# Redesigning a nanobody interface against a RelE/ParE family toxin from Weeksellaceae

The target, a type II toxin-antitoxin system RelE/ParE family toxin from Weeksellaceae: MVEKIIWTTQAKNELFDILDYWKNRNKSTIYSQKLFQLIQNQINLIILFPEIGRKTNFEDVRVKIIKEYLLFYEVKDSNLYILTIKSSKQNPNKFRIK

The starting nanobody, numbered sequentially from its first residue: EVQLVESGGGLVQAGGSLRLSCAASGSSVRVRYSGWYRQAPGKQRVVVASIRDRGDARYSNSVKGRFTISRDNAKNTVYLQMNSLKPEDTAVYYCWLLSYSDRDYWGQGTQVTVSS

Predicted complex (target, then binder):
């Protein structure tokens, strides 16, 4: 059972950049707040069902799609690691969905 | 287009029961996961129960032992049997499903109010 959620420095920075992008694009925080809440809701679903994300080409790393973003995570030693968040259309990453 | 329609919400006394239903309509969608979220006034929407296509069900700690999620695959319908209801279960309950194409679908929500 997951006891802690651990965000990597990369994932924290990516989240901030994503939320900031929408704030600046929309001249409002409304969508950024909604997107942040959606991401938190999806993390809570992952805690309930850690296997809900698709397996990737990296062992133990899974991906959950949230809107146009890919949330990469791993569960290890009762910790949920949020590894990175990528745009499904704009940012290449080294993870592939099997 | 897939649409989710919830039913079964309403007002109930503490200790009572309600059964929520959520029917998927519009097309034949292959479902990986189904579930129920709830949102109390001023709070975040949180998962209550979820069930995968093979029937494995999981529950939040706040409802474990009181709520039962089930699914009728032939009807593309998910149910939430809520027993021993408490005032803190008062919320809008949202049906949710995740397809095999990884699309999320959400219902409009149904109000459940538990009076003491």
């Amino acid at each position: 059972m997951v006891e802690k959620i651990i965000w990597t420095t990369q994932a924290k920075n990516e989240l901030f950049d994503i939320l900031d992008y929408w704030k600046n694009r929309n001249k409002s925080t409304i969508y950024s707040q909604k997107l942040f809440q959606l991401i938190q809701n999806q993390i809570n679903l992952i805690i309930l069902f850690p296997e809900i994300g698709r397996k990737t080409n990296f062992e133990d790393v899974r991906v959950k799609i949230i809107k146009e973003y890919l949330l990469f995570y791993e569960v290890k030693d009762s910790n949920l690691y949020i590894l990175t968040i990528k745009s499904s259309k704009q940012n290449p990453n080294k993870f592939r969905i099997k | 287009e897939v649409q989710l329609v919830e039913s079964g919400g309403g007002l109930v006394q503490a200790g009572g029961s309600l059964r929520l239903s959520c029917a998927a309509s519009g097309s034949s969608v292959r479902v990986r996961y189904s579930g129920w979220y709830r949102q109390a006034p001023g709070k975040q929407r949180v998962v209550v129960a979820s069930i995968r296509d093979r029937g494995d069900a999981r529950y939040s700690n706040s409802v474990k032992g009181r709520f039962t999620i089930s699914r009728d695959n032939a009807k593309n319908t998910v149910y939430l049997q809520m027993n021993s209801l408490k005032p803190e279960d008062t919320a809008v309950y949202y049906c949710w499903l995740l397809s095999y194409s990884d699309r999320d679908y959400w219902g409009q929500g149904t109000q459940v109010t538990v009076s003491s």

Every effect reported here rests on how a structure prediction model rates the modelled interface; structures and outcomes alike are computed, and none is measured.

## 1. S50M and D102G

Carrying S50M and D102G, the binder is predicted to bind far worse than the starting design, which remains the current lead. In that design, the binder's Ser50 (CDR2) rests against the target's Phe49, while its Asp102 (CDR3) forms a salt bridge with the target's Arg54 and also touches Ile65. For the mutant, the model finds no placement it can trust, so the new contacts cannot be read. Gly102 has no side chain to offer Arg54, and the loss of that charge pairing probably contributes.

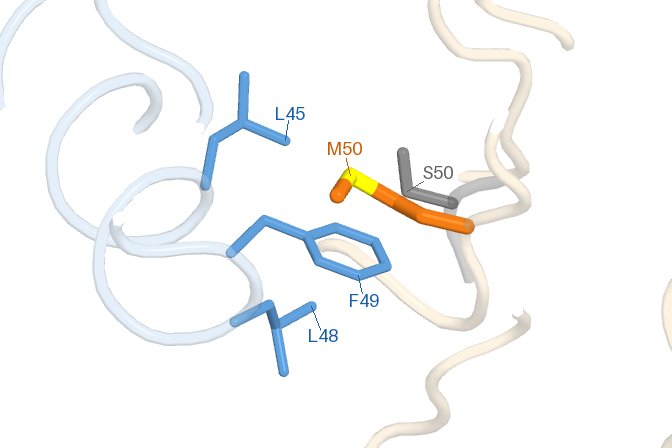
Close-up of S50M, with the old side chain in gray, the new one in orange and the target's Leu45, Leu48 and Phe49 in blue. Only one of the repeated predictions is pictured each time, with dashes for its possible hydrogen bonds; the text follows the consensus of the predictions, so the two can differ.

## 2. R58S and D102Y

R58S with D102Y, compared with the current lead, is predicted to reduce affinity for the target by a large margin, and the lead stands. The binder's Arg58 (CDR2) does several jobs there: its side chain hydrogen-bonds to the backbone of the target's Leu48, lies against Leu48 and Phe49, and pairs with the negative Glu51. Asp102 again supplies the salt bridge to Arg54. The mutant's pose is too uncertain to interpret. Both mutations remove a charge that has an opposite partner on the target, which is a likely part of the cost.

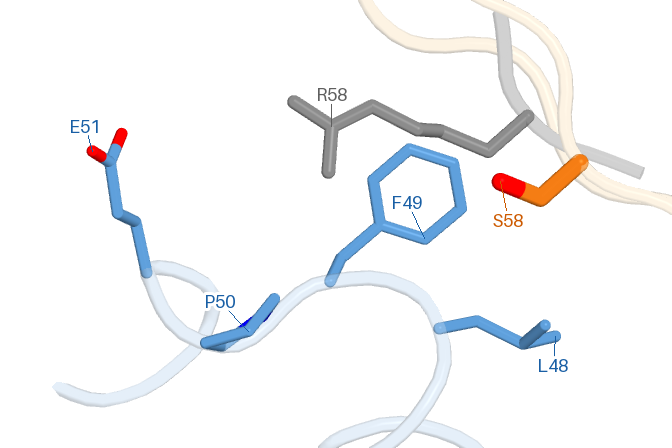
Close-up of R58S beside the target's Leu48, Phe49, Pro50 and Glu51.

## 3. R58I and W96I

In the R58I, W96I variant, the binder's hold on the target is predicted to be far weaker, and the current lead is kept. Arg58 is again the residue that links to Leu48 and Glu51 of the target. The binder's Trp96 (CDR3) covers the target's Leu45 and Ile52 with its broad aromatic side chain. No reliable arrangement emerges for the mutant. Isoleucine is apolar, but it cannot replace the charge of arginine or the full surface of tryptophan, which may explain the drop; the two mutations cannot be told apart.

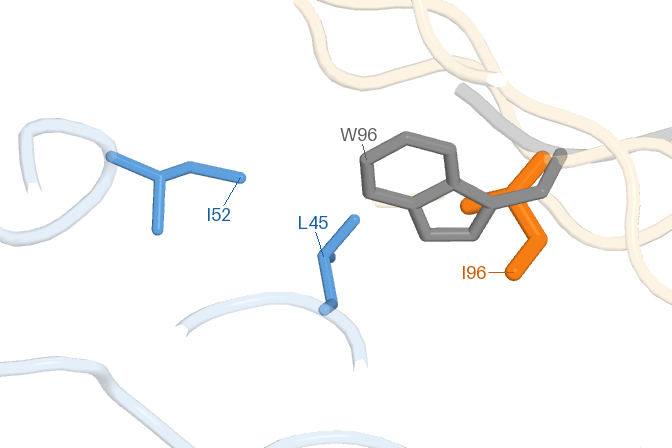
Close-up of W96I, the variant laid onto the earlier design's pose, with the target's Leu45 and Ile52.

## 4. S50D and L98F

Carrying S50D and L98F, the binder is predicted to bind far worse than the current lead, which is unchanged. Ser50 sits against the target's Phe49, and the binder's Leu98 (CDR3) sits against the target's Ile52. The model does not commit to a position for the mutant, so neither Asp50 nor Phe98 can be assigned contacts. A plausible reason is that Asp50 brings a negative charge to an apolar patch, though the larger Phe98 may share the blame.

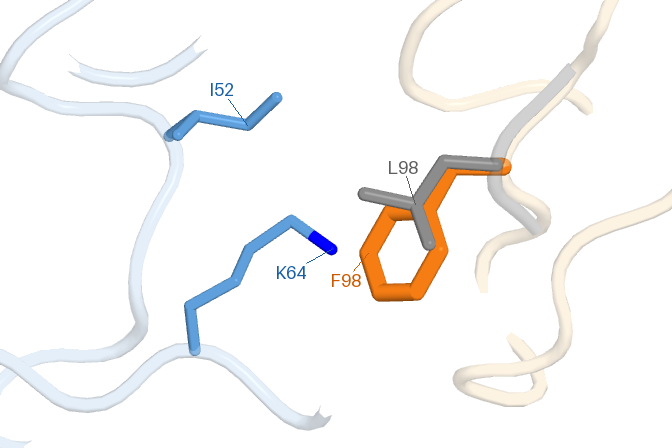
Close-up of L98F, the variant laid onto the earlier design's pose, with the target's Ile52 and Lys64.

## 5. L98I and S101Y

L98I with S101Y, compared with the current lead, is predicted to reduce affinity for the target greatly, and the lead is not replaced. Leu98 touches the target's Ile52, whereas the binder's Ser101, also in CDR3, is only marginally near Arg54. The mutant's predicted placement cannot be relied upon. Leucine and isoleucine are similar in size and polarity, so the bulk added by Tyr101 is an obvious suspect, but the contacts do not settle which mutation matters more.

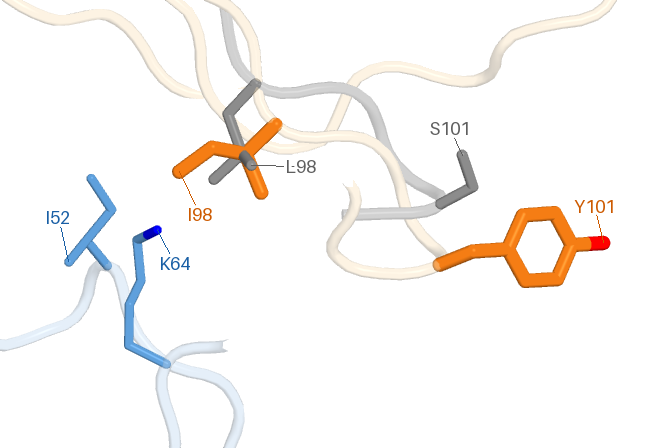
Close-up of L98I and S101Y, with the target's Ile52 and Lys64.

## 6. R52H and D102W

In the R52H, D102W variant, the binder's hold on the target is predicted to be weaker, and the current lead carries on. The binder's Arg52 (CDR2) forms a salt bridge with the target's Glu51, and Asp102 forms one with Arg54. The model gives no dependable view of what His52 and Trp102 do instead. Trp102 is large and uncharged, so it cannot pair with Arg54 as aspartate does; this probably counts against the mutant, while the share due to His52 stays open.

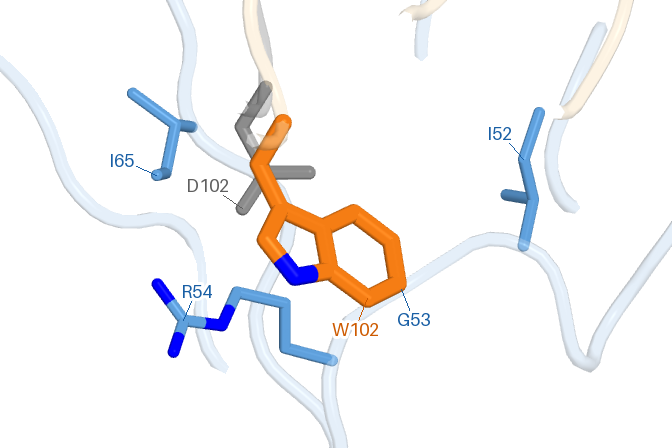
Close-up of D102W, with the target's Ile52, Gly53, Arg54 and Ile65.

## 7. R52N and Y100E

Carrying R52N and Y100E, the binder is predicted to bind better than the current lead, and this mutant takes its place. Asn52 gives up the salt bridge that Arg52 makes with the target's Glu51 and lies against Phe49 instead. At position 100 in CDR3, the backbone hydrogen bond to the target's Arg54 survives the change from tyrosine to glutamate. Elsewhere, the binder's Trp96 loses its contact with Ile52. The listed contacts look thinner rather than richer, so they do not explain the gain, and the two mutations cannot be separated.

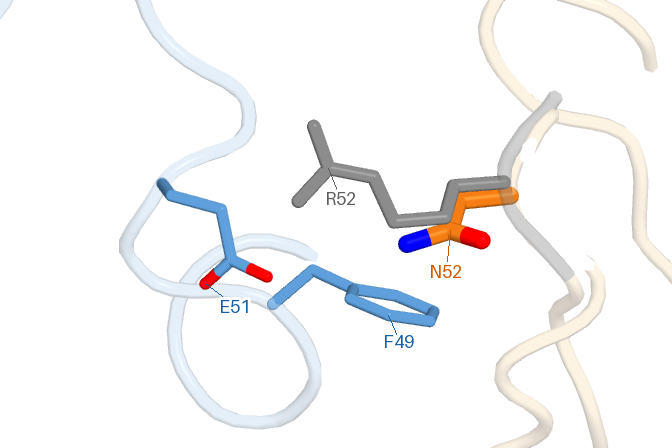
Close-up of R52N, with the target's Phe49 and Glu51.

## 8. Y33I and L98E

Y33I with L98E, compared with the current lead, is predicted to reduce affinity for the target by a wide margin, so Asn52 and Glu100 stay in place without these additions. The binder's Tyr33 (CDR1) lies on the target's Phe49 and Ile52, and Leu98 also meets Ile52. The mutant yields no trustworthy pose. Glu98 would set a negative charge against an apolar side chain, and Ile33 lacks an aromatic ring to place by Phe49; either could plausibly be harmful.

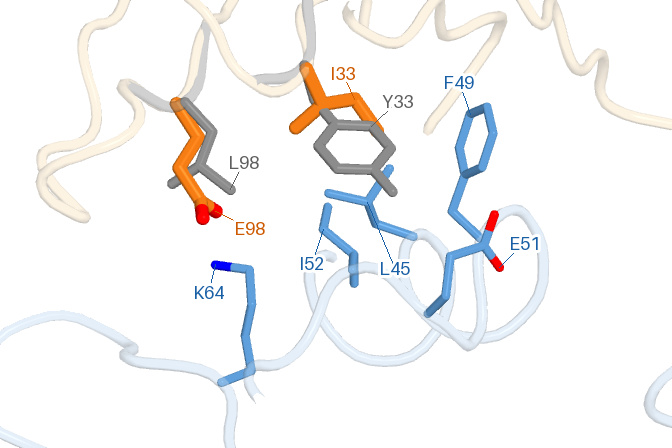
Close-up of Y33I and L98E, the variant laid onto the earlier design's pose, with the target's Leu45, Phe49, Glu51, Ile52 and Lys64.

## 9. L98I and E100Q

In the L98I, E100Q variant, the binder's hold on the target is predicted to be far weaker, and the current lead remains. Here the pose is readable. Ile98 still touches the target's Ile52, residue 100 keeps its backbone hydrogen bond to Arg54, and Trp96 regains Ile52. The losses lie in the framework: the binder's Arg45 no longer makes its backbone hydrogen bond to the target's Asn41, and Val47 no longer reaches Leu45. These may account for some of the decline, but the direct contacts at 98 and 100 do not explain its size.

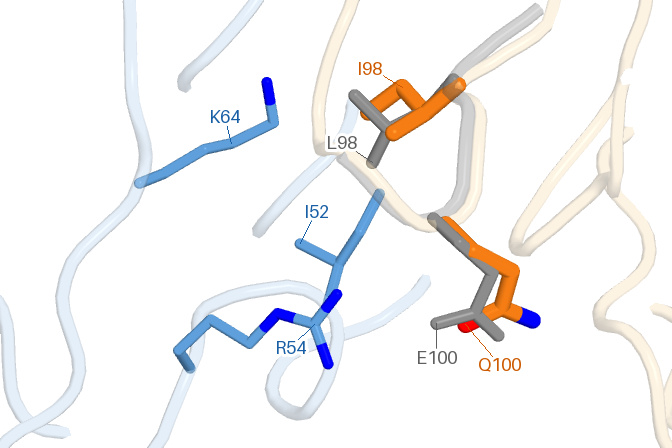
Close-up of L98I and E100Q, with the target's Ile52, Arg54 and Lys64.

## 10. R32N and Y59L

Carrying R32N and Y59L, the binder is predicted to bind far worse than the current lead, which is retained. The binder's Arg32 (CDR1) uses its side chain to hydrogen-bond to the backbone of the target's Ile52, and it lies along Arg54 despite their like charges. Tyr59 (CDR2) has only a fringe contact with Leu48. The mutant's contacts cannot be resolved with confidence. Asparagine is polar but much shorter than arginine, so lost reach at position 32 is the likelier problem, though Y59L is not excluded.

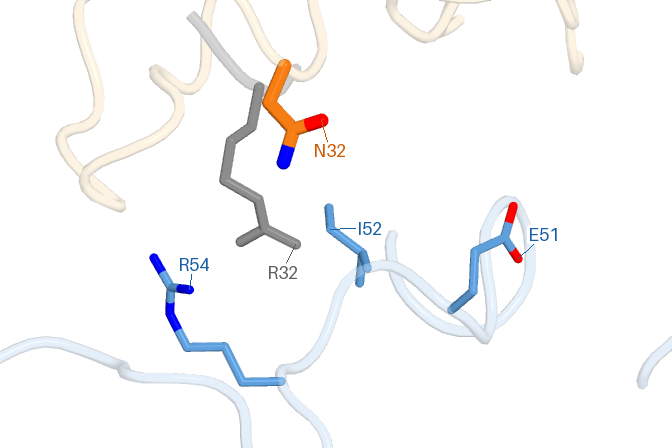
Close-up of R32N, with the target's Glu51, Ile52 and Arg54.

## 11. R32N and Y33M

R32N with Y33M, compared with the current lead, is predicted to reduce affinity for the target severely, and the lead is left as it was. These neighbouring CDR1 residues both serve the target's 49–54 loop: Arg32 at Ile52 and Arg54, Tyr33 at Phe49 and Ile52. The model offers no firm placement for the pair of replacements. Asn32 is again short, and Met33 is apolar without being aromatic, so both halves of the CDR1 contact may be weakened together.

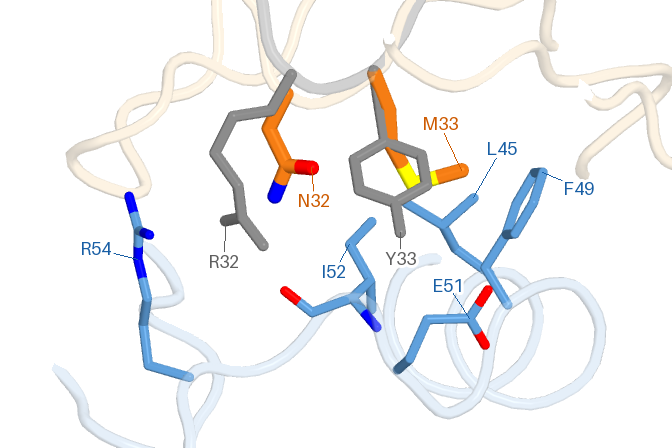
Close-up of Y33M and R32N, the variant laid onto the earlier design's pose, with the target's Leu45, Phe49, Glu51, Ile52 and Arg54.

## 12. S50A and N52H

In the S50A, N52H variant, the binder's hold on the target is predicted to be stronger, and this mutant becomes the current lead. Both CDR2 residues keep the partner they had: Ala50 and His52 each lie against the target's Phe49. In addition, the binder's framework residue Gln44 now rests on the target's Gln37. Ala50 is small and less polar than serine, and His52 brings an aromatic ring, so both suit a phenylalanine; how much each contributes is unknown.

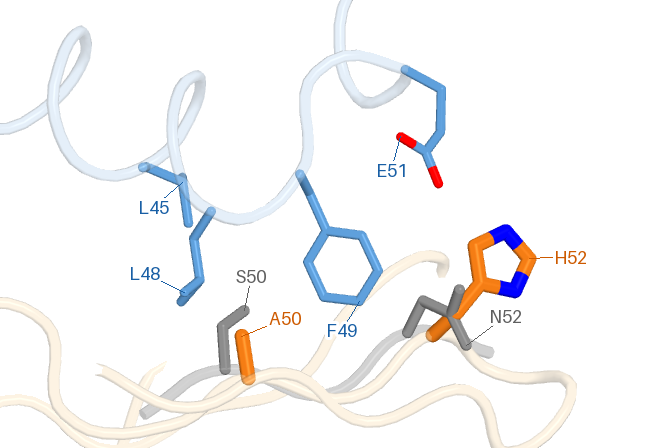
Close-up of S50A and N52H, with the target's Leu45, Leu48, Phe49 and Glu51.

## 13. R32E and A50M

Carrying R32E and A50M, the binder is predicted to bind far worse than the current lead, which keeps Arg32 and Ala50. Arg32 holds the backbone of the target's Ile52 through its side chain, and Ala50 sits on Phe49. What Glu32 and Met50 touch cannot be said, because the predicted pose is unreliable. Glu32 could in principle attract the target's Arg54, yet the mutant still falls. The shorter glutamate probably does not replace what arginine does, and the longer Met50 may add crowding.

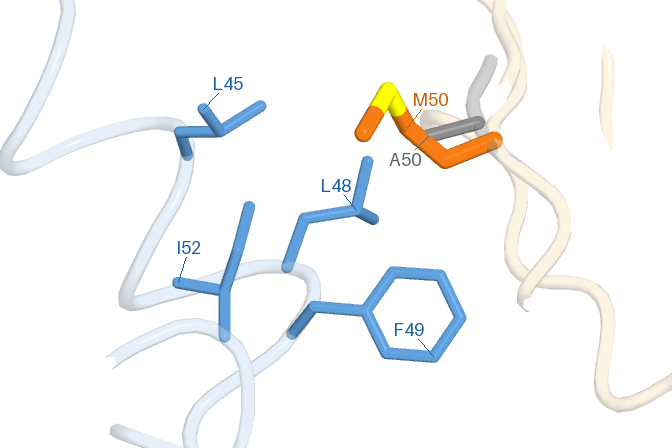
Close-up of A50M, with the target's Leu45, Leu48, Phe49 and Ile52.

## 14. A50M and W96D

A50M with W96D, compared with the current lead, is predicted to reduce affinity for the target to a large degree, and the lead holds its place. This pose can be read. Met50 touches the target's Leu45 as well as Phe49, but Asp96 has no lasting contact where Trp96 covers Leu45. His52 leaves Phe49, the binder's Asp56 moves onto it, and Asp104 gains a salt bridge with the target's Lys64. The likely reading is that these gains do not repay the loss of a large aromatic side chain from an apolar patch.

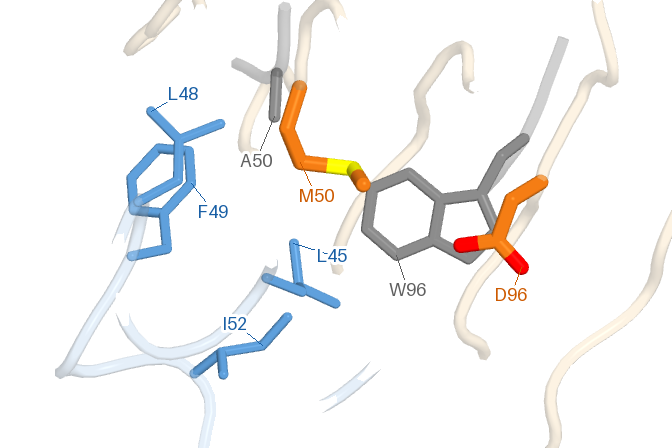
Close-up of A50M and W96D, with the target's Leu45, Leu48, Phe49 and Ile52.

## 15. Y33D and H52Y

In the Y33D, H52Y variant, the binder's hold on the target is predicted to be far weaker, and the current lead persists. Tyr33 and His52 both contact the target's Phe49, and Tyr33 also meets Ile52. The model cannot place the mutant convincingly. Asp33 swaps an aromatic ring for a small negative charge beside apolar side chains, which is a probable cause. Tyr52 keeps an aromatic ring but is bulkier than histidine, and its own effect remains hidden.

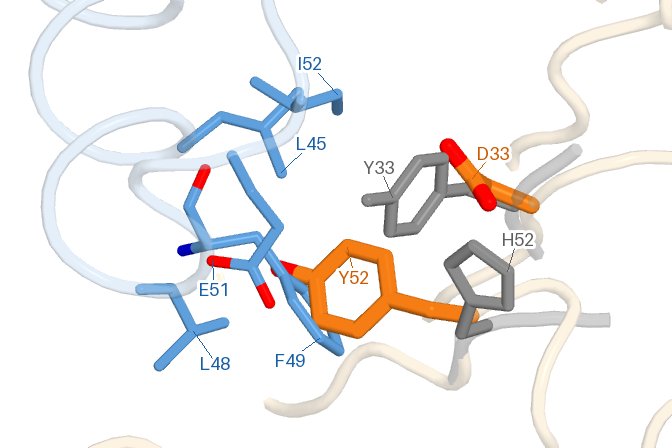
Close-up of Y33D and H52Y, the variant laid onto the earlier design's pose, with the target's Leu45, Leu48, Phe49, Glu51 and Ile52.

## 16. L98Y and D104K

Carrying L98Y and D104K, the binder is predicted to bind far worse than the current lead, which is not displaced. Tyr98 still touches the target's Ile52. The binder's Asp104, at the end of CDR3, is only loosely near the target's Lys64; Lys104 is instead loosely near Gln42. His52 also loses Phe49. Replacing a negative residue with a positive one near Lys64 may be unfavorable, but the few altered contacts do not fully explain so large a drop.

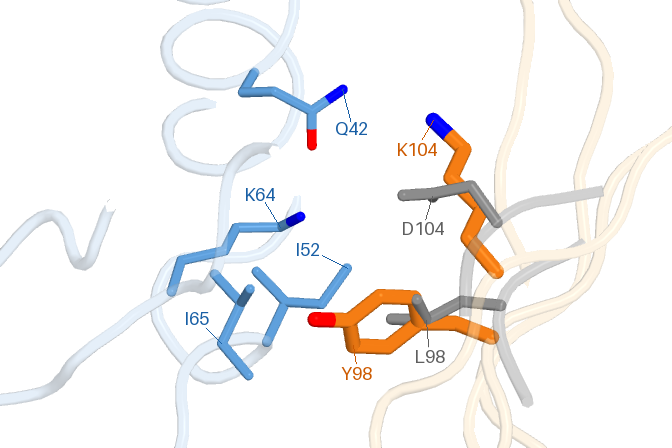
Close-up of L98Y and D104K, with the target's Gln42, Ile52, Lys64 and Ile65.

## 17. A50P and E100Q

A50P with E100Q, compared with the current lead, is predicted to enhance affinity for the target, and the mutant becomes the new lead. Pro50 reaches the target's Leu45 and Leu48 as well as Phe49, where Ala50 meets only Phe49. Gln100 keeps the backbone hydrogen bond to Arg54. Trp96 regains Ile52, while His52 gives up Phe49. A compact, apolar proline suits this apolar patch, which may underlie the gain, although E100Q arrives with it and cannot be ruled out as a contributor.

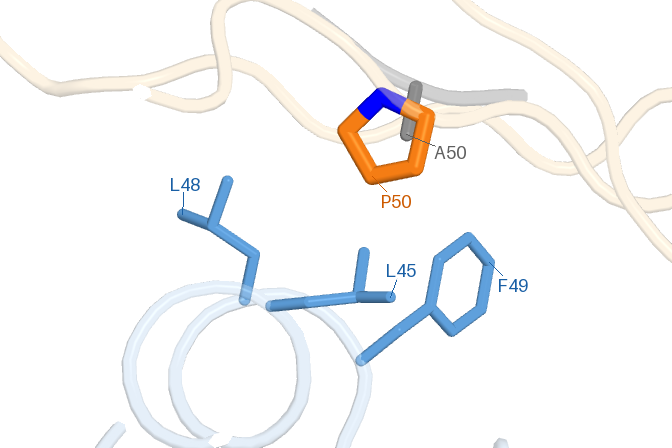
Close-up of A50P, with the target's Leu45, Leu48 and Phe49.

## The final design

The last mutant is the best design overall. It differs from the start by S50P, R52H and Y100Q, and is predicted to bind far better.

The final nanobody: EVQLVESGGGLVQAGGSLRLSCAASGSSVRVRYSGWYRQAPGKQRVVVAPIHDRGDARYSNSVKGRFTISRDNAKNTVYLQMNSLKPEDTAVYYCWLLSQSDRDYWGQGTQVTVSS

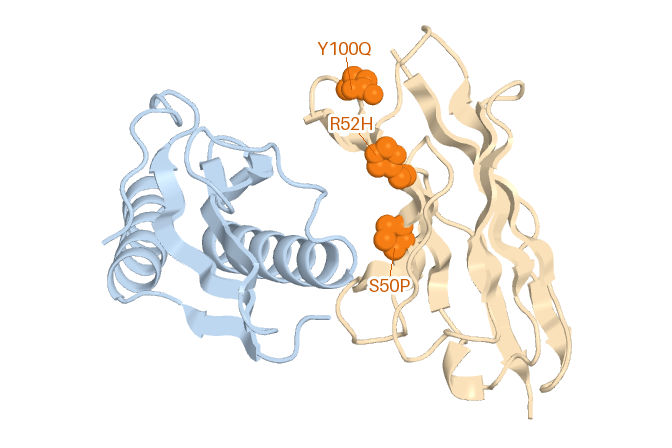
The whole final complex, with the target in pale blue, the binder in pale orange and the side chains that differ from the start as orange spheres.

## What this target wants from a binder

The predictions favor a binder that covers the target's apolar patch of Leu45, Leu48, Phe49 and Ile52 and holds the loop beside it with a few polar anchors. Every trial pairs two mutations, so these lessons describe positions with some doubt about individual changes.

At position 50, the carried residues are small or compact, alanine and then proline; aspartate and methionine appear only in losing pairs. Position 33 favors tyrosine over isoleucine, methionine or aspartate, and position 96 favors tryptophan over isoleucine or aspartate. Leu98 is best left alone: isoleucine, phenylalanine, tyrosine and glutamate all accompany large predicted losses, even where contact with Ile52 survives.

Among the anchors, the predictions favor arginine at 32 and 58, where long side chains hydrogen-bond to the target's backbone, and aspartate at 102, opposite the target's Arg54. Glycine, tyrosine and tryptophan at 102 all give up that charge and all come with losses. The framework contacts of Arg45 and Val47 also seem worth preserving.

Positions 52 and 100 are more permissive. Asparagine and histidine at 52 are both carried forward, so the original salt bridge to Glu51 appears dispensable. At 100, glutamate and glutamine both retain the backbone hydrogen bond to Arg54, which suggests that the side chain there matters less. What the predictions advise against is charge facing the apolar patch, lost aromatic surface at 33 or 96, and shortened or uncharged replacements for the anchors.